# Fitting a minibinder to the 30 kDa subunit domain of NADH:ubiquinone oxidoreductase

How does a small helical protein cover a surface where oily side chains lie among acids, bases and exposed backbone? Burying the nonpolar parts is favorable, but polar groups that lose their water need new partners. This is the problem posed by a site on our target, a bacterial NADH:ubiquinone oxidoreductase 30 kDa subunit domain-containing protein.

Target sequence: MNRDELAKYLLDKFPDTLELLETGKAEPFFLLKKPDGLVEFCRAIRDDVELRMDYLCQMCGVDTGENFEVVYSVASVKKRYRFDFKFPLPYNKAEIDSVQTVWAGANWFERETWELYGINVRNHGNLTRFLLPDNWDQGFPMRKDWDAPDFKRLPEV

Starting binder, 88 residues: SKKSPEEVLEIAKKTFEELKEEMMLSEEEEKEAEEAFEKVEEIYKAYVKGEIRTAKEMRDEMFKVMDKVSPRNYMILFQIAVIMLLYH

The predicted pose of the binder on its target:
């Protein structure tokens, strides 16, 4: 399937779940309308024989200034398909379900998202810092409201 | 351990090249990524020189570059910004 055929297939397969976002020349980009169904959606696109989305390329958080978003980039290695999807999170309910049961590679991206934004990852099992220093006390450095006038370099060992 | 600006730039460039391959970019996306990476490098160098005073200001300038790129390039540049913000 080409890009337009892939987008149509995804909309036809997931009509209540996905909304196509207009991005111009980029690969298909969707809003996931039902974030509570994240794990089920991810499993469905992995197991679909026409899709076989078996690779999580990247996951990251975004702070829009009004809410968080979480963005996923997924691919089929064999079929050479790729698309992205996102969903908003309210600041006062900033949590997602782990997708590591779908793609083991999600584990490190999810830890990074938690560490840099403070977005909780349910069922992750190992939310510990690995980028920031062990004694870090300056909050979440990728949030737009982050205030660190005395930002310190990583401590020397 | 502490890293020099030169070491940070080397790590960032290596990471950038690896992510471009992993994200399976189109030719348009790759050109966009290279242009944006150069802008992010210039921002980092301005911070090192003291032309940008704080890490928060450096990050905010990088966000301006990142907000203008495609979603996959946003994800690539996010990792580069993390390296530059946190390793030095």
């Amino acid at each position: 399937m080409n890009r337009d055929e892939l987008a149509k297939y995804l909309l036809d397969k997931f009509p209540d779940t996905l909304e196509l976002l207009e991005t111009g020349k980029a690969e298909p980009f969707f809003l996931l309308k039902k974030p509570d169904g994240l794990v089920e959606f991810c499993r469905a696109i992995r197991d679909d024989v026409e899709l076989r989305m078996d690779y999580l390329c990247q996951m990251c958080g975004v702070d829009t200034g009004e809410n968080f978003e979480v963005v996923y980039s997924v691919a089929s290695v064999k079929k050479r398909y790729r698309f992205d999807f996102k969903f908003p999170l309210p600041y006062n309910k900033a949590e997602i379900d782990s997708v590591q049961t779908v793609w083991a590679g999600a584990n490190w991206f999810e830890r990074e998202t938690w560490e840099l934004y403070g977005i909780n990852v349910r069922n992750h099992g190992n939310l510990t810092r690995f980028l920031l220093p062990d004694n870090w006390d300056q909050g979440f450095p990728m949030r737009k409201d982050w205030d660190a006038p005395d930002f310190k370099r990583l401590p020397e060992v | 351990s502490k890293k020099s600006p030169e070491e940070v730039l080397e790590i960032a460039k290596k990471t950038f090249e690896e992510l471009k391959e992993e994200m399976m970019l189109s030719e348009e996306e790759e050109k966009e990524a290279e242009e944006a990476f150069e802008k992010v490098e210039e921002i980092y160098k301005a911070y090192v020189k003291g032309e940008i005073r704080t890490a928060k200001e450096m990050r905010d300038e990088m966000f301006k570059v990142m907000d203008k790129v495609s979603p996959r390039n946003y994800m690539i540049l996010f990792q580069i910004a993390v390296i530059m913000l946190l390793y030095h």

Every structure and outcome here is computed, and none is measured in an assay. Each round applies one or two swaps to the current lead and is judged against it. Target residues are always identified as such; all others belong to the binder.

## Helices 2 to 4 and the target's loops

Round 1 makes E28->D + R59->W, a pair predicted to be strongly deleterious. In the starting design, R59 on helix 3 hydrogen bonds to the backbone of target P141 and R143 and rests against target W146, while E28 on helix 2 has no lasting partner. The variant cannot be placed on the target with confidence, so its contacts are unknown. Tryptophan probably cannot reproduce arginine's hydrogen bonding, although neither swap is tested alone. The starting design remains the lead.

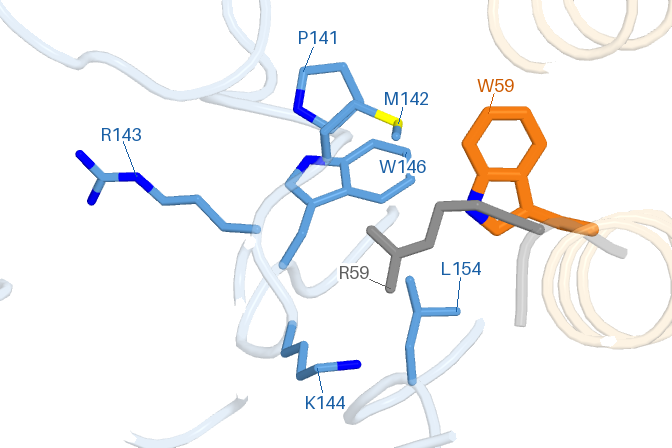
R59->W, with the old side chain in gray, the new one in orange, and target residues including P141, R143 and W146 in blue. The close-ups each come from a single predicted structure, whose polar contacts are dashed; the description keeps to bonds found in a majority of the models.

In round 2, D67->E + Q79->K is predicted to be beneficial. D67 on helix 3 has no regular contact, whereas the longer glutamate reaches target K144 to form a salt bridge. On helix 4, glutamine's hydrogen bond to target E112 gives way to a salt bridge from lysine. Each new side chain meets an opposite charge, so either or both could account for the gain. Both are carried forward.

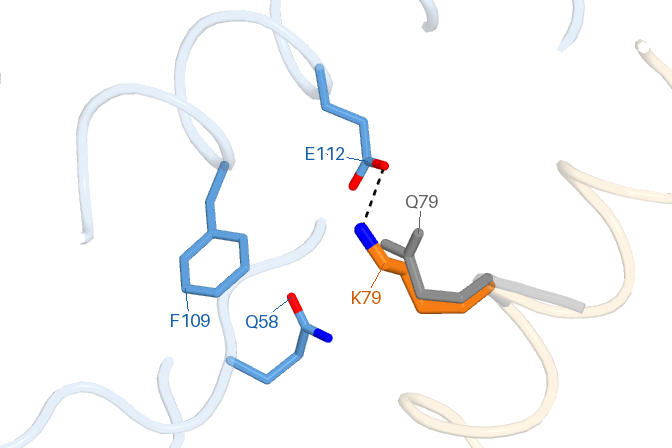
Q79->K beside target Q58, F109 and E112.

With P71->V in round 3, predicted affinity increases again. Both side chains lie against target F29 from the start of helix 4, so the contacts alone do not explain the difference. Valine may fit the aromatic ring better or give the backbone more freedom. It joins the lead.

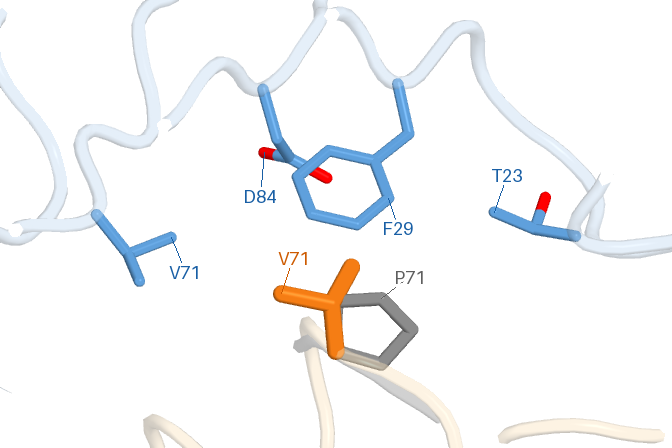
Binder swap P71->V among target T23, F29, V71 and D84.

## The surface of helix 1

Round 4 reverses a charge with E10->K and is predicted to be neutral. Neither residue makes sustained contact with the target from this part of helix 1, which probably explains the indifference. The lead keeps E10.

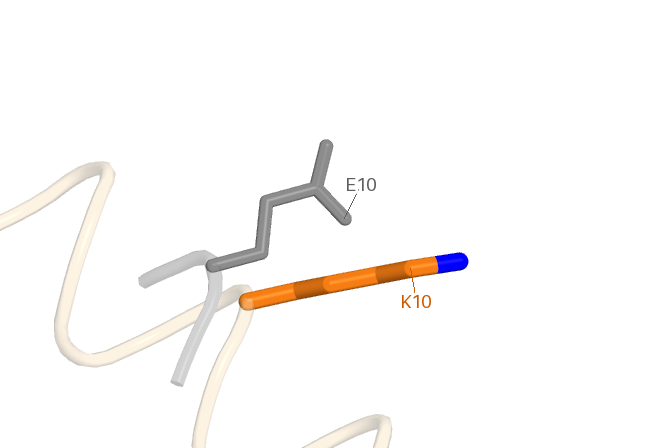
E10->K, with no target residue near enough to be drawn.

## Along the target's strands

M75->F, in round 5, is predicted to be deleterious. M75 on helix 4 nestles among target Q58, M59, C60, V71, Y72 and S73, and phenylalanine touches the same residues. The cause may therefore be shape: a flexible methionine can follow an uneven surface more closely than a rigid ring can. Methionine stays.

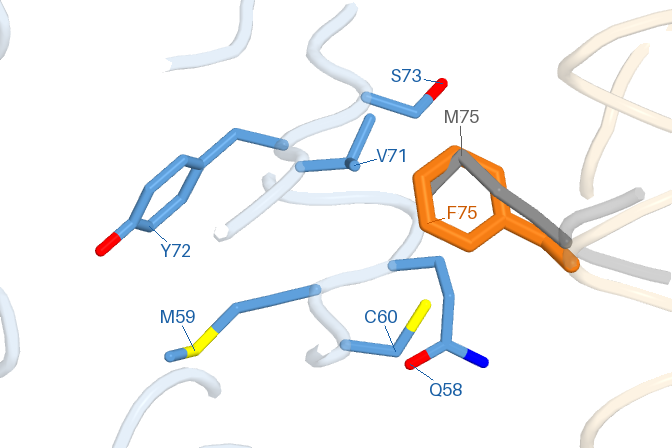
M75->F against target Q58 to C60 and V71 to S73.

Round 6 tries R72->K, and predicted affinity decreases. R72 on helix 4 forms a salt bridge with target D84 while lying against target R82, despite their like charges. Lysine remains beside that arginine but pairs with target E27 instead. Positive charge alone seems insufficient here, perhaps because arginine's broad, flat tip offers hydrogen bonds that a lone amine cannot. The swap is dropped.

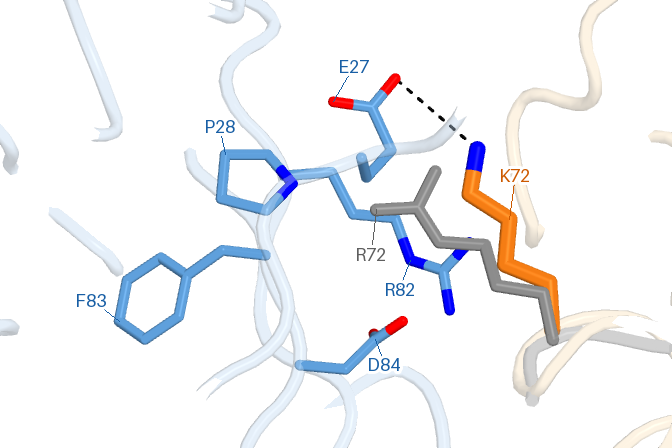
R72->K near target E27, R82 and D84.

Round 7 combines K56->Y + R72->E and is predicted to be severely damaging. At position 56 on helix 3, tyrosine touches target W146 as lysine does. E72 gains a salt bridge with target R82 but places a negative charge beside target D84, arginine's former partner. Elsewhere, R59 loses touch with target W146, and A55 meets target F151. Repulsion between the acids is a plausible cost, but this round cannot divide the blame between the swaps. Neither is kept.

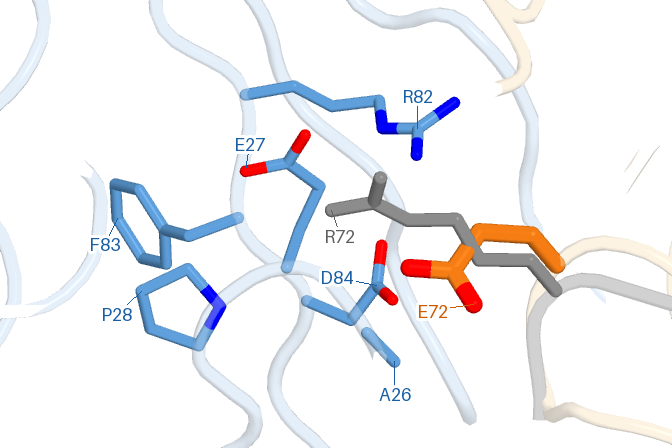
R72->E with target E27, R82, F83 and D84.

The swap in round 8, S70->R, is predicted to be advantageous. Position 70 lies in the loop before helix 4, and neither side chain holds a steady target contact in this comparison. Nearby R72, however, gains contact with target S73 and a hydrogen bond to the backbone of target F83, while M23 loses a backbone hydrogen bond to target R82. The benefit may be indirect, arising from a better seated R72. The current lead now includes R70.

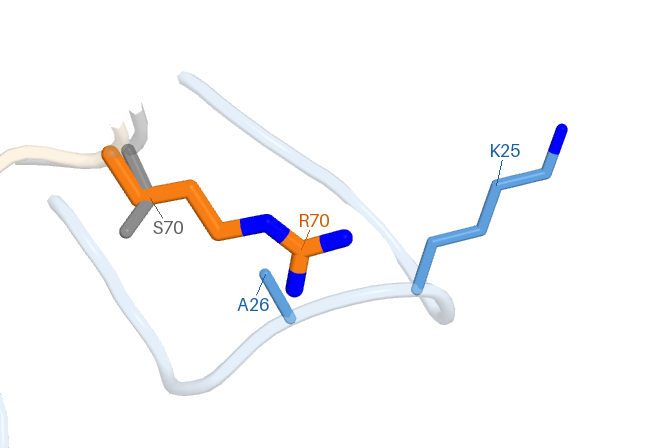
S70->R near target K25 and A26.

## The target-facing sides of helices 3 and 4

In round 9, F78->P makes predicted affinity fall sharply. F78, in the middle of helix 4, touches target C60, L116, Y117 and M142, and proline retains only the last of these. The binder also shifts on the target, with losses that include the salt bridge from E29 to target R82. Proline lacks the backbone hydrogen needed within a helix, so distortion of helix 4 is a likely cause. The lead is unchanged.

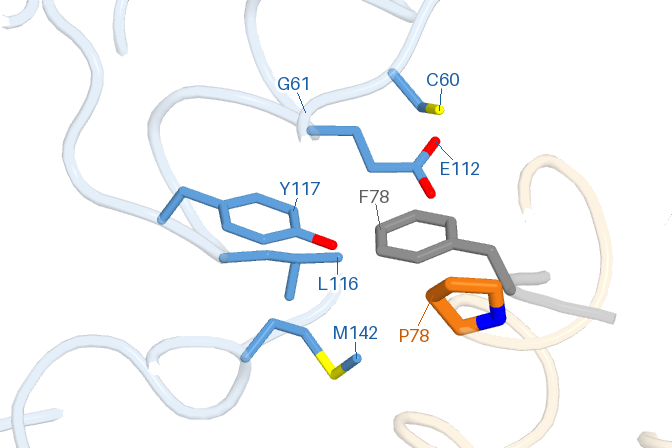
F78->P facing target C60, L116, Y117 and M142.

Round 10 tests K56->Y alone, and it is predicted to be strongly deleterious. In the current lead, K56 lies against target W146 and D147. Tyrosine keeps only the tryptophan contact, and R72 also parts from target S73. A slender, positive side chain may suit this aromatic and acidic pair better than a bulky ring. Since this swap does so much harm by itself, the loss in round 7 cannot simply be assigned to E72. K56 is retained.

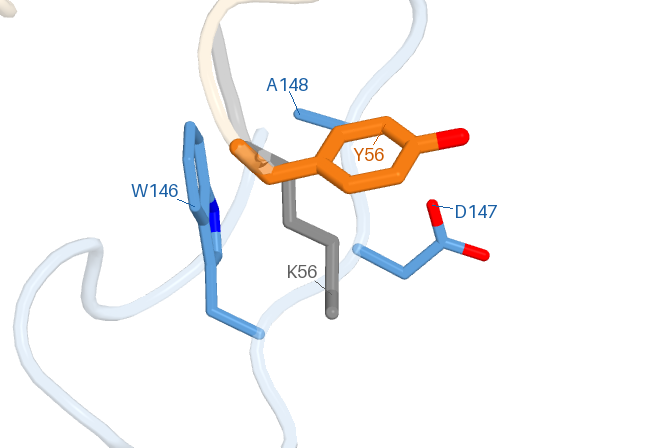
K56->Y beside target W146, D147 and A148.

V71->K + K79->H, the pair in round 11, is predicted to be highly damaging. K71 still touches target F29 but loses the contact valine makes with target D84. H79 meets target W108 and hydrogen bonds to target E112, giving up the salt bridge. R72 also loses its hydrogen bond to the backbone of target V74. The cost could come from a charge beside an aromatic ring, from a mostly uncharged histidine facing an acid, or from both. The lead takes neither swap.

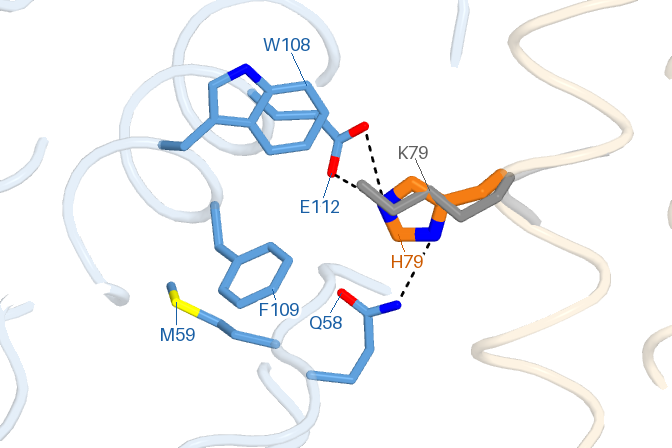
K79->H near target W108, F109 and E112.

Round 12 introduces F78->N, which is predicted to be beneficial. The ring's contacts with target C60, L116, Y117 and M142 are exchanged for a hydrogen bond to target Y117. Farther away, S26 gains a hydrogen bond to target E27. A well-placed polar group can apparently outweigh broad nonpolar contact here. This also suggests that proline's problem in round 9 lies in the backbone more than in the missing ring. N78 enters the lead.

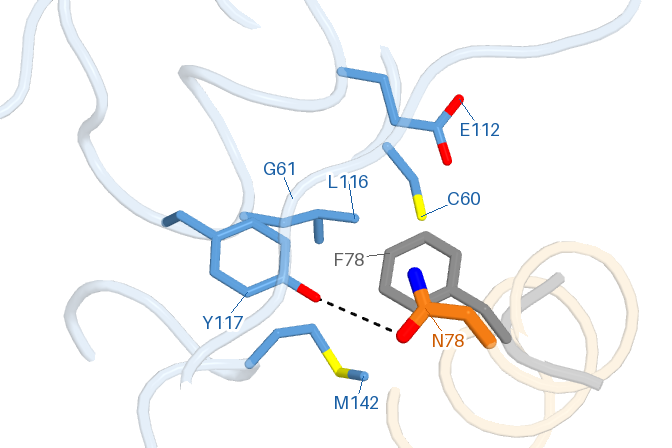
F78->N with target C60, L116, Y117 and M142.

## The rim of the interface

E22->R, in round 13, is predicted to be tolerated, with no clear gain. E22 on helix 1 only grazes target Y55 and C57. Arginine settles against both, reaches target F109 and hydrogen bonds to the backbone of target C57. The added contacts bring no evident reward, possibly because immobilizing a long, well-hydrated side chain has its own cost. E22 stays.

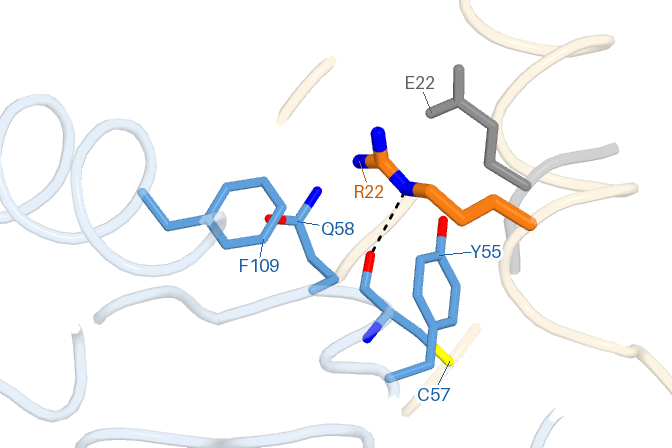
E22->R beside target Y55, C57, Q58 and F109.

Round 14 makes R53->M, and predicted affinity is essentially unchanged. From the loop before helix 3, R53 forms a salt bridge with target D150 but also sits near the positive target K152. Methionine engages neither, so the lost attraction and the relieved repulsion may cancel. The lead keeps R53.

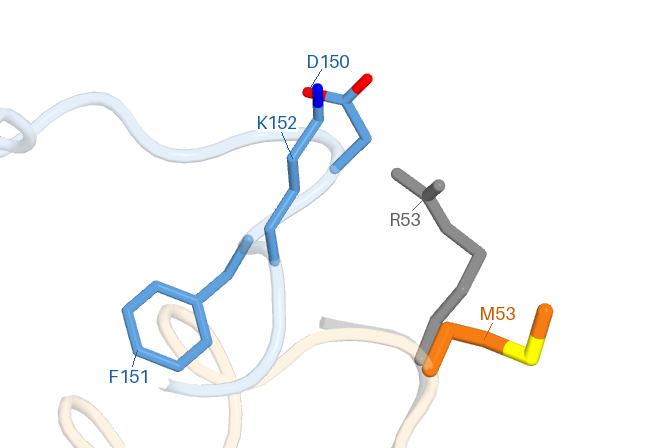
R53->M near target D150, F151 and K152.

In round 15, E29->R + R70->E is predicted to be strongly deleterious. In the current lead, E29 on helix 2 pairs with target R82, and R70 by now pairs with target E27. Both salt bridges disappear: the new side chains rest against target A26, and E70 approaches the like charge of target D84. The binder's net charge is the same, which suggests that the placement of charges matters, though the two effects cannot be separated. Both swaps are discarded.

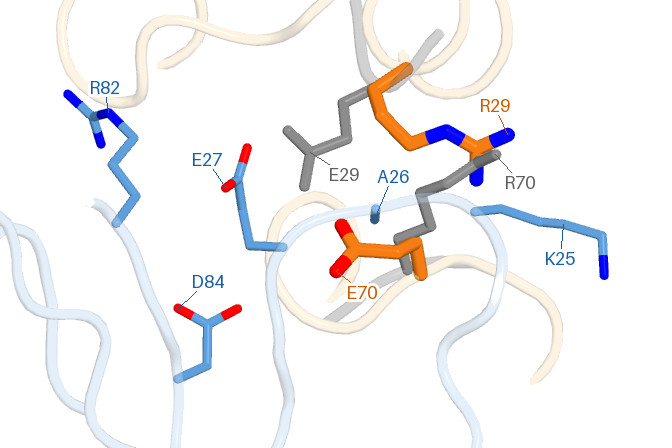
E29->R + R70->E among target K25, A26, E27, R82 and D84.

## Around target Q58 and S73

With M23->H in round 16, predicted affinity decreases steeply. M23, at the end of helix 1, lies against target C57 and Q58. Histidine keeps both contacts and adds a hydrogen bond to target Q58, along with a backbone one to target R82. Meanwhile, M24 loses contact with target R80, and S26 loses its hydrogen bond to target E27. The stiffer, more polar ring may unsettle the adjoining loop, although the contacts do not fully explain so large a drop. M23 remains.

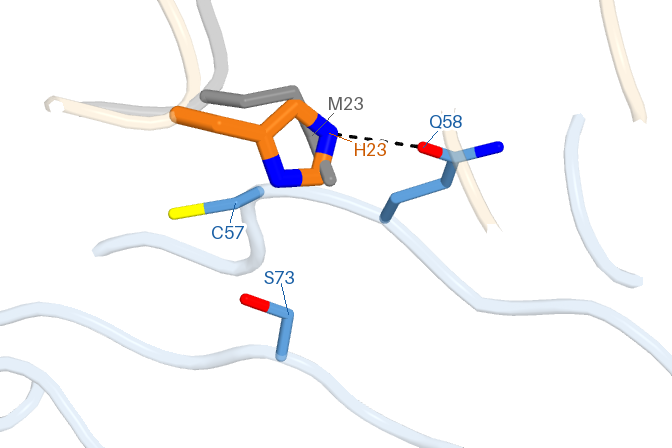
M23->H beside target C57, Q58 and S73.

Round 17 tries R72->M, which is predicted to be severely damaging. Methionine still touches target S73 and R82, but it cannot form arginine's salt bridge with target D84 or its hydrogen bonds to the backbone of target V74 and F83. Removing the like charge beside target R82 does not compensate. Together with the lysine result, this points to arginine's particular polar network as what the position needs. R72 is kept.

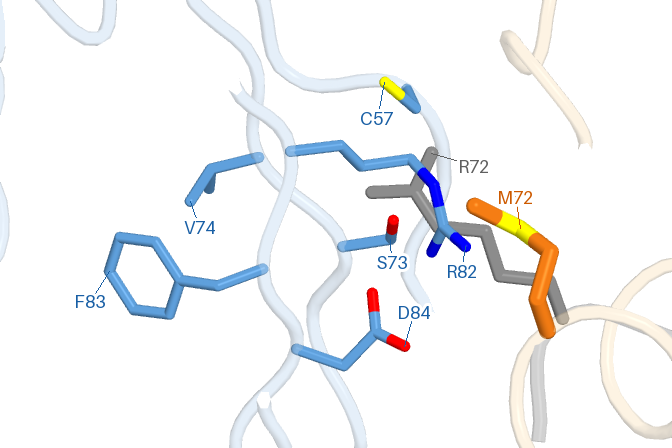
R72->M among target S73, V74, R82, F83 and D84.

## The whole interface

The best design is the lead from round 12, carrying D67->E + S70->R + P71->V + F78->N + Q79->K. Its interface is modelled with confidence, and it is predicted to be a large improvement on the start.

Final sequence: SKKSPEEVLEIAKKTFEELKEEMMLSEEEEKEAEEAFEKVEEIYKAYVKGEIRTAKEMRDEMFKVMEKVRVRNYMILNKIAVIMLLYH

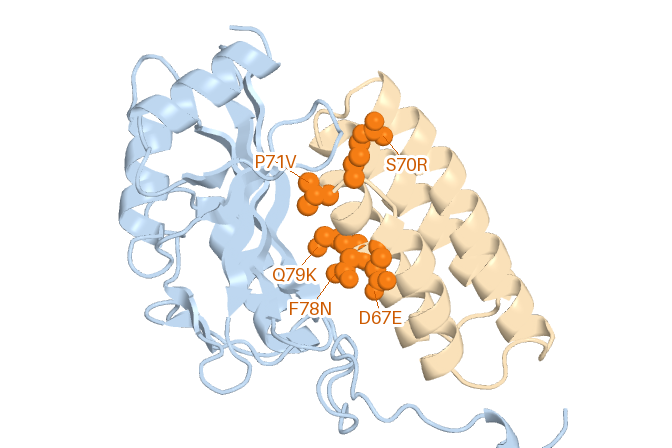
The final complex, with the target in pale blue, the binder in pale orange, and side chains that differ from the start as orange spheres.

The predictions favor a binder that lays helix 4 across the target's strands, with arginine at 72 to engage target D84 and the nearby backbone, flexible methionine at 75, and valine at 71 against target F29. Farther along, they prefer asparagine at 78 as a hydrogen bond partner for target Y117. V82, L85 and L86 supply nonpolar contact but are untested. Beyond this helix, methionine is favored at 23, lysine at 56 and arginine at 70.

Paired swaps give less direct support for R59 against the target's loop backbone, and for opposite charges across the interface: E29 with target R82, E67 with target K144, and K79 with target E112. Positions 10, 22 and 53 tolerate the changes tried.

The predictions disfavor proline in the middle of helix 4, the rings tried in place of flexible side chains at 23, 56 and 75, reversing the charges at 29 and 70 together, and giving up arginine at 72, even for lysine.